The target was a MarR family transcriptional regulator from Carnobacteriaceae, possibly a single domain of the full protein.

Target sequence: MEYLMRYINRTSRLSELYRGERMQAFDLSGIHHTYIINICSNPGISQENLARLIFVNKSTVARQLAVLEKKGYVDRRQCQGDARKLLVYPTEKAKSVYPAIVDILKDWNSIILDGLSEAEQKEMGRMLRHAMEKARKAALGS

The starting design was a helical minibinder of 67 residues: SPGLGALEFVFGQLSEEDKEIARAMYAQALREFRDEVEANPDTGKTLEELFGEFLGDFAKDLVSVFF

This is the structural model for those sequences.
Amino acid sequence: MEYLMRYINRTSRLSELYRGERMQAFDLSGIHHTYIINICSNPGISQENLARLIFVNKSTVARQLAVLEKKGYVDRRQCQGDARKLLVYPTEKAKSVYPAIVDILKDWNSIILDGLSEAEQKEMGRMLRHAMEKARKAALGS
Amino acid sequence: SPGLGALEFVFGQLSEEDKEIARAMYAQALREFRDEVEANPDTGKTLEELFGEFLGDFAKDLVSVFF
Repeated sequence: MEYLMRYINRTSRLSELYRGERMQAFDLSGIHHTYIINICSNPGISQENLARLIFVNKSTVARQLAVLEKKGYVDRRQCQGDARKLLVYPTEKAKSVYPAIVDILKDWNSIILDGLSEAEQKEMGRMLRHAMEKARKAALGS
Repeated sequence: SPGLGALEFVFGQLSEEDKEIARAMYAQALREFRDEVEANPDTGKTLEELFGEFLGDFAKDLVSVFF
């Protein structure tokens, strides 16, 4: 019981290390998967809406988008009629790596679930969703 | 810097197994920091100020993971 959050936190950070190692092939870091996936899925999303979508503060999103733009993964364009609003578009480079990034995520899930039965995998998902909803209620009051 | 002192303290509290994980985390974080600095040259802060903040943020990250 007292070790539950230790397992959750360490598994989450180890997933970032795992992704980071494999994303180096694209000159990306382990945090960049959520940017590529969500920008490819939502071409023209504003920086502000992207920040809300991925739960990252606006200044961090702006700095990471500058990194991705410099590396050729995204284009940022000023919104017509509002020069302060930047719209974010994926490049062909981003689209080309998107399937490999998805595969990295799928492989991670396969690795950490290996050795569990199908029934155990479903039950683990149910238990984690339950804990997440309890944590949301305790932290946010709903 | 205050960030370096915080990092040294937190790192010193880790088991040898956890130190190995933390070193891998640091290598990735340092690469990210360098990329950010190169892509965002007009912050109004010196490199020394930015690196101190990076070290402090990384120390907090270690606390979040291991404590």

The site spanned two helical stretches of the target and the loop residue S29. One stretch carried R10 and R13 beside the hydrophobic L14 and L17, while the other carried R63, K70 and K71 around A66 and V67. The binder met this surface mainly with its second helix, helped by the following loop and the end of its third helix. Every structure and binding outcome described here was computed, and none came from experiment. Each mutant was compared with its parent, the best design up to that point.

## Mutant 1: Q28N+D61Q

With Q28N+D61Q, predicted binding was reduced. In the parent, binder Q28 lay against target L17 and G20 and hydrogen-bonded to the L17 backbone, while binder D61 formed a salt bridge with target R13. The mutant could not be placed reliably on the target. A shorter amide at 28 or the missing charge at 61 could have been responsible.

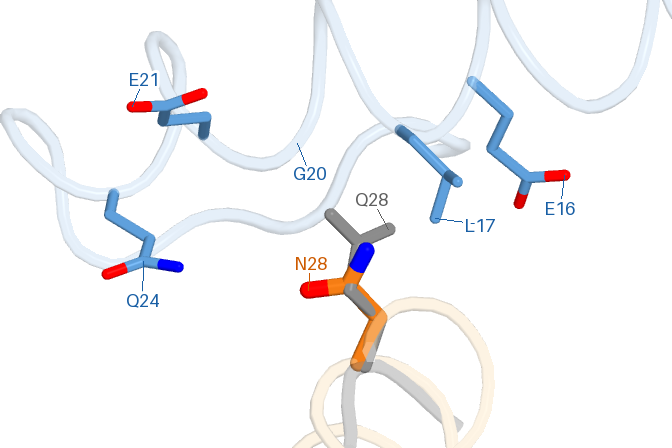
Q28N near target L17, G20 and Q24, with the old side chain in gray, the new one in orange and target residues in blue. Throughout, dashed lines are the polar contacts of just the one model drawn; the text goes by what most predictions agree on, which may be fewer bonds.

## Mutant 2: E32M+N40F+V65N

The modelled interface deteriorated with E32M+N40F+V65N. Binder M32 still touched target S29 and I31 but lost the hydrogen bond to S29. F40 rested on target R63 and A66 without asparagine's bond to the R63 backbone. N65 gained a hydrogen bond to target R13, yet binder D61 lost its salt bridge to that arginine, and binder A39 parted from target K70. Together, the losses apparently outweighed the gains.

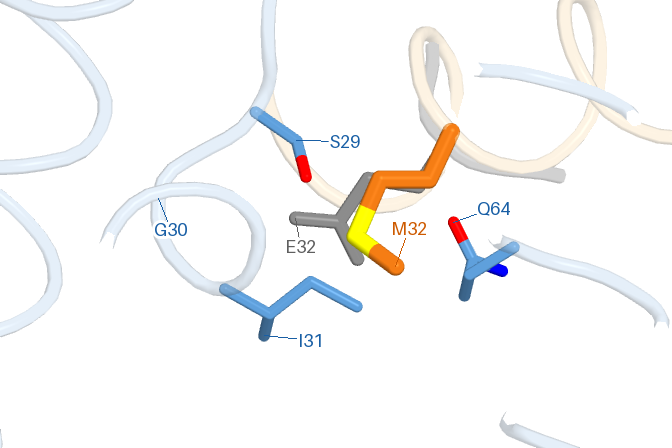
E32M beside target S29, G30 and I31.

## Mutant 3: D35Y

D35Y made the binder much less likely to bind, by the model. Binder D35, in the second helix, had touched target V67 and formed a salt bridge with K71, despite lying near the target's negatively charged D27. With tyrosine, no dependable binding arrangement emerged. Either the ring's bulk or the loss of charge could have explained this.

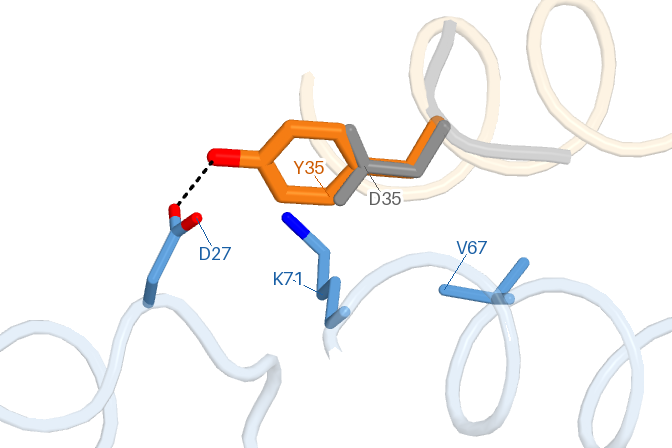
D35Y among target D27, V67 and K71.

## Mutant 4: D35G

Predicted binding was also sharply reduced by D35G, and the complex was again uncertain. Glycine could not have crowded the site, so bulk alone did not account for both results. Both replacements removed the carboxylate that paired with target K71, suggesting that this salt bridge mattered, although glycine may also have weakened the helix.

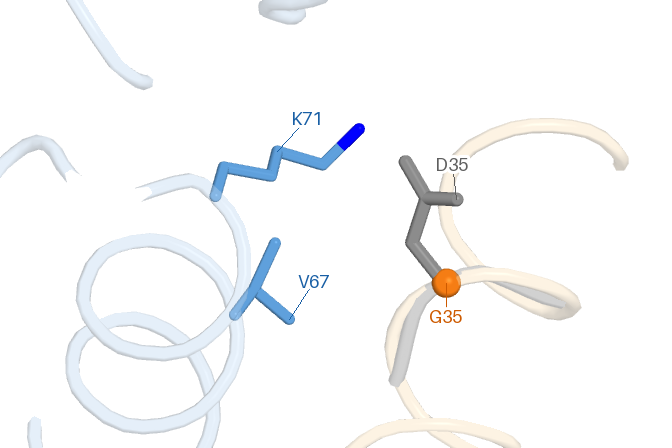
D35G facing target V67 and K71.

## Mutant 5: E32D+G56A

E32D+G56A improved the modelled interface and became the new parent. Binder E32 had hydrogen-bonded to target S29 and touched I31, whereas the shorter D32 only grazed S29. Position 56, in the third helix, had no lasting contact with the target as either residue. The contacts therefore did not explain the gain. Alanine may have steadied the helix, but neither change was tested alone.

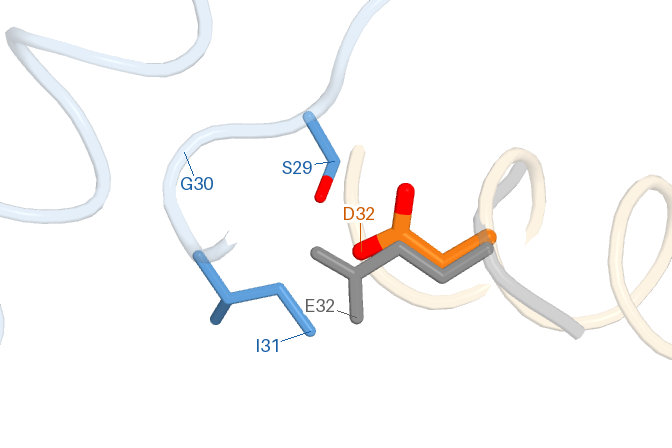
E32D next to target S29, G30 and I31.

## Mutant 6: R31Y+N40H+F66N

For R31Y+N40H+F66N, predicted binding fell steeply. In the parent, binder R31 brushed target Q24, N40 bonded to the backbone of target R63, and F66 lay against target R10. The mutant had no trustworthy position on the target. Both ends of the interface had been altered at once, so no single change could be blamed.

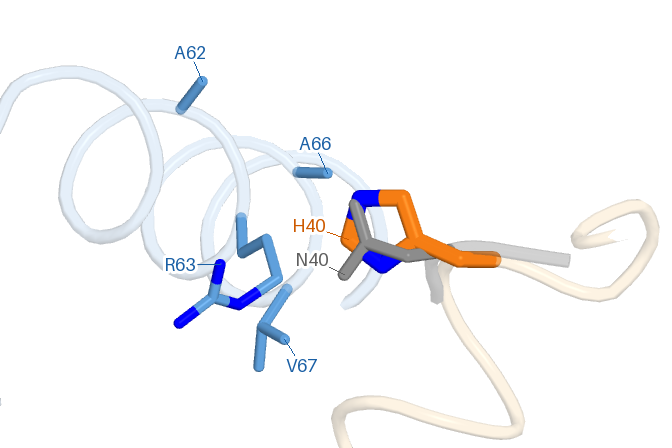
N40H near target R63, A66 and V67.

## Mutant 7: D32Q+V37L

D32Q+V37L left predicted binding essentially unchanged, and the parent was kept. Binder Q32 made fuller contact with target S29 than aspartate had, and the backbone of binder V65 gained a hydrogen bond to target R10. Neither valine nor leucine at 37 engaged the target. Position 32 thus appeared not to need a negative charge.

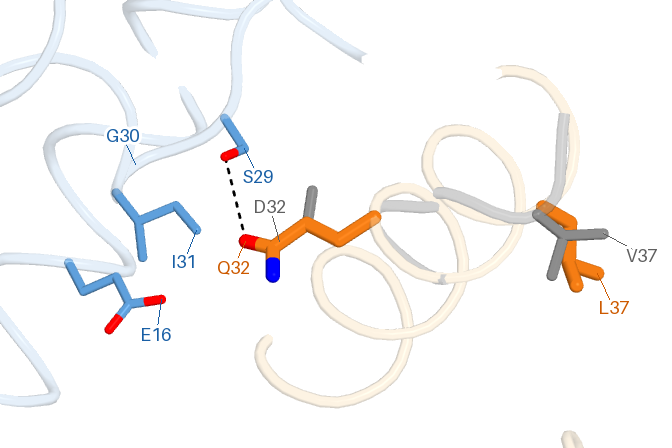
D32Q+V37L with target E16, S29 and I31.

## Mutant 8: Q28E+R31Q+D61Y

The modelled interface deteriorated badly with Q28E+R31Q+D61Y. Binder residue 28 left target L17 and G20 for S29 and the G30 backbone, and Q31 lost the faint contact with target Q24. Y61 lay along target R13 and hydrogen-bonded to E16, but could not form a salt bridge. Binder D35 was no longer near target D27. Neither that relief nor the new bonds seemed to compensate for the lost contacts.

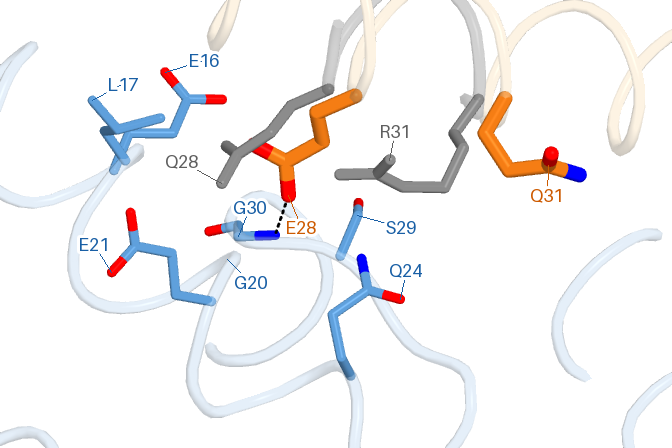
Q28E+R31Q with target L17, G20, Q24, S29 and G30.

## Mutant 9: E8L

E8L was about as likely to bind as its parent, by the model, and was not retained. Position 8, in the binder's first helix, stayed clear of the target with either side chain. An added contact between binder E36 and target R63 made no evident difference.

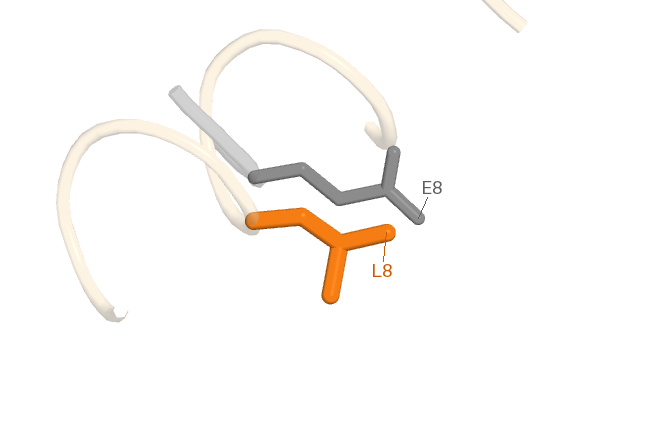
E8L, with no target residue close enough to be drawn.

## Mutant 10: E36Q

Predicted binding was reduced by E36Q. Binder E36 had formed a salt bridge with target R63 and a hydrogen bond with Q64. Glutamine, similar in size but neutral, made a hydrogen bond to R63 and touched V67 instead of Q64. Although binder Q28 gained a bond to target E21, the result suggested that position 36 was better served by a charged partner for R63.

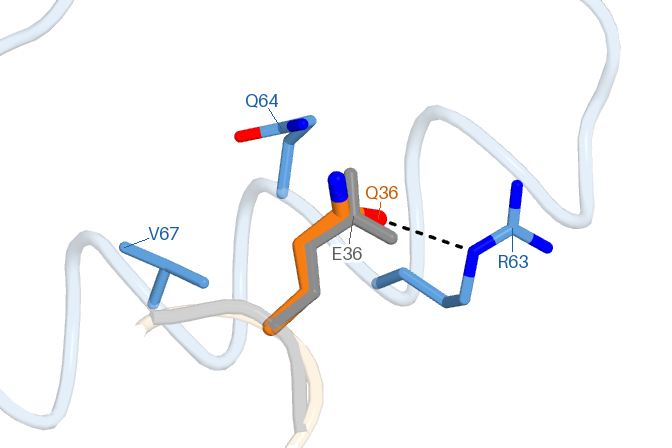
E36Q facing target R63, Q64 and V67.

## Mutant 11: E36Y+S64G+V65A

E36Y+S64G+V65A was far less likely to bind, by the model. Binder Y36 leaned on target R63 without the salt bridge or the bond to Q64, and binder N40 lost its hold on R63 altogether. G64 made a backbone hydrogen bond to target N9, which serine had only skimmed, while A65 kept target R13 but lost R10. The weakened grip around R63 was a plausible cause, though not an isolated one.

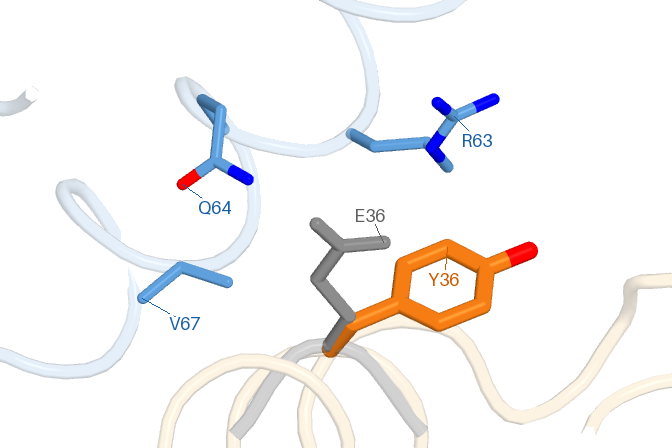
E36Y beside target R63, Q64 and V67.

## Mutant 12: A27P

With A27P, predicted binding was improved, and the change was carried forward. Neither alanine nor proline at this position in the binder's second helix made persistent contact with the target, so the contacts offered no explanation. Proline usually disturbs a helix, and here it might have bent one favorably.

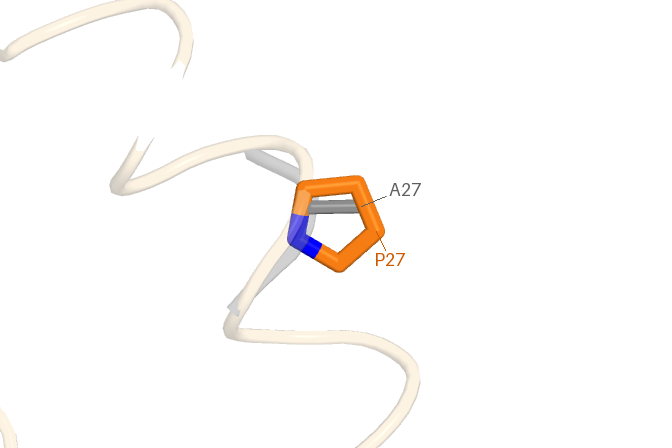
A27P, with no target residue near enough to be shown.

## Mutant 13: D18K+N40W

D18K+N40W greatly reduced predicted binding. Binder D18 had formed a salt bridge with target R10, and lysine put a positive charge beside that arginine instead. Binder F66 also lost contact with R10. W40 spread over target A62, R63 and A66 but gave up the backbone hydrogen bond. Repulsion and the missing bond could both have contributed.

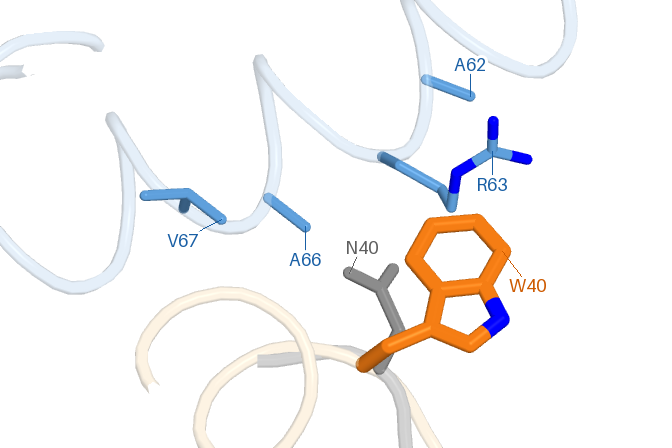
N40W against target A62, R63 and A66.

## Mutant 14: D61N

The single change D61N caused the modelled interface to deteriorate markedly. Asparagine preserved the shape of binder D61 and still hydrogen-bonded to target R13, but the salt bridge was gone. This was strong evidence that the charge itself mattered, and it agreed with the earlier losses in mutants carrying glutamine or tyrosine here.

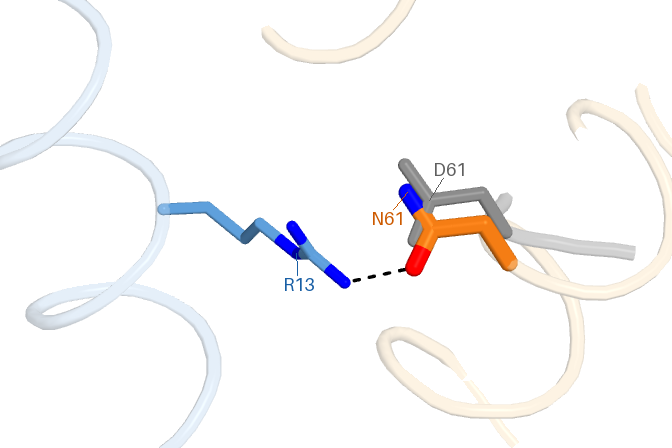
D61N facing target R13.

## Mutant 15: A39W+N40Q

By the model, A39W+N40Q was much less likely to bind. The small binder A39 had nestled against target A66, V67 and K70, whereas tryptophan reached only K70. The longer Q40 lost the backbone bond and scarcely met target R63. Larger side chains may have held this end of the helix away from the target, though their separate effects were unknown.

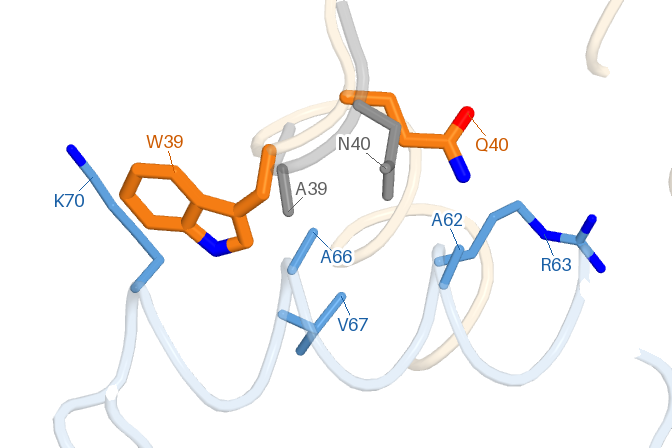
A39W+N40Q with target R63, A66, V67 and K70.

## Mutant 16: D35E+D61K

Predicted binding dropped heavily with D35E+D61K, and the model gave no reliable complex. Binder D35 had paired with target K71, and D61 with target R13. Lysine at 61 would be expected to repel R13, and merely neutralizing that position had already been costly. The mutant therefore did not reveal whether the longer glutamate was acceptable at 35.

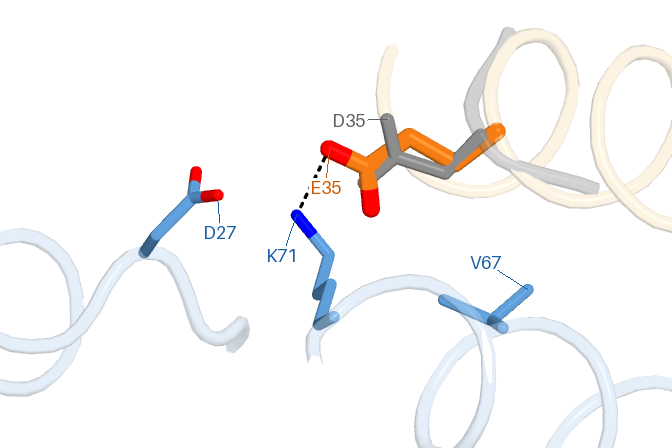
D35E among target D27, V67 and K71.

## Mutant 17: E38W+L47E+G52D

The modelled interface improved with E38W+L47E+G52D, which became the parent. Binder E38 had made only glancing contact with target K70. W38 lay against both K70 and K71 and formed a backbone hydrogen bond with K70. An indole ring can cover the hydrocarbon stems of lysines, making this a plausible source of the gain. Positions 47 and 52, in the third helix, remained out of contact, but indirect contributions from them could not be excluded.

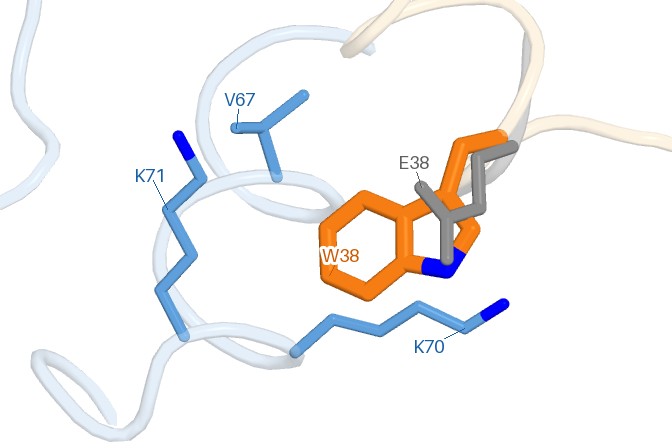
E38W beside target V67, K70 and K71.

## Mutant 18: V65Y

V65Y strongly reduced predicted binding. Binder V65 had rested on target R13. Tyrosine kept that contact, touched R10 and hydrogen-bonded to the R10 backbone, so the contacts did not account for the loss. The large ring may have fitted poorly between the two arginines.

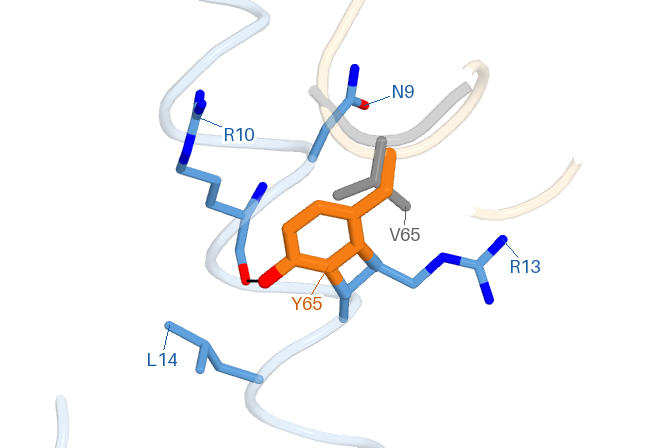
V65Y near target N9, R10, R13 and L14.

## The resulting design

The best design was mutant 17, carrying A27P+E32D+E38W+L47E+G52D+G56A. Its complex was modelled with confidence, and its predicted binding was greatly improved over the start.

Final sequence: SPGLGALEFVFGQLSEEDKEIARAMYPQALRDFRDEVWANPDTGKTEEELFDEFLADFAKDLVSVFF

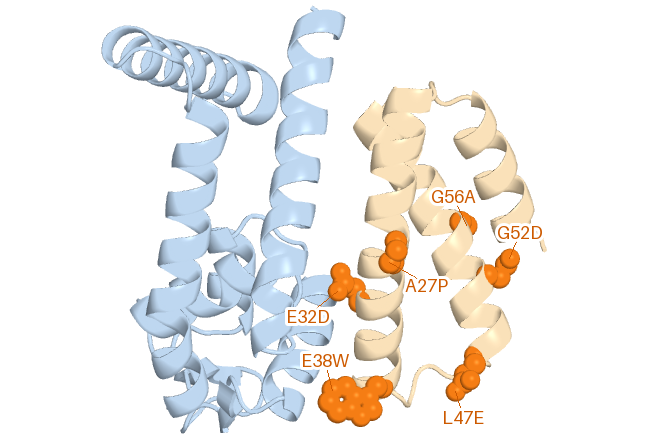
The whole final complex, with the target in pale blue, the binder in pale orange and side chains that differed from the start as orange spheres.

## What the target wanted

The predictions favored acidic binder residues opposite the target's basic ones: D61 with R13, D35 with K71, E36 with R63 and D18 with R10. Single changes supported the first three pairs, while the evidence for D18 came from a double mutant.

Around these salt bridges, the preferred designs kept hydrophobic binder residues I21 and M25 over target L14 and L17, although neither was varied. They also kept a compact V65 on target R13, F66 on R10, and a small A39 against A66 and V67. The amides of binder Q28 and N40 bonded to the target backbone at L17 and R63, and every mutant that replaced either fared worse, always alongside other changes. An aromatic W38 appeared to suit the edge formed by target K70 and K71, while position 32 seemed to accept either aspartate or glutamine.

The predictions argued against neutralizing or reversing the paired acids, and against bulky rings at 35 and 65, and probably at 39 and 40. Extra contacts or hydrogen bonds did not by themselves improve predicted binding, particularly when a salt bridge was lost in exchange.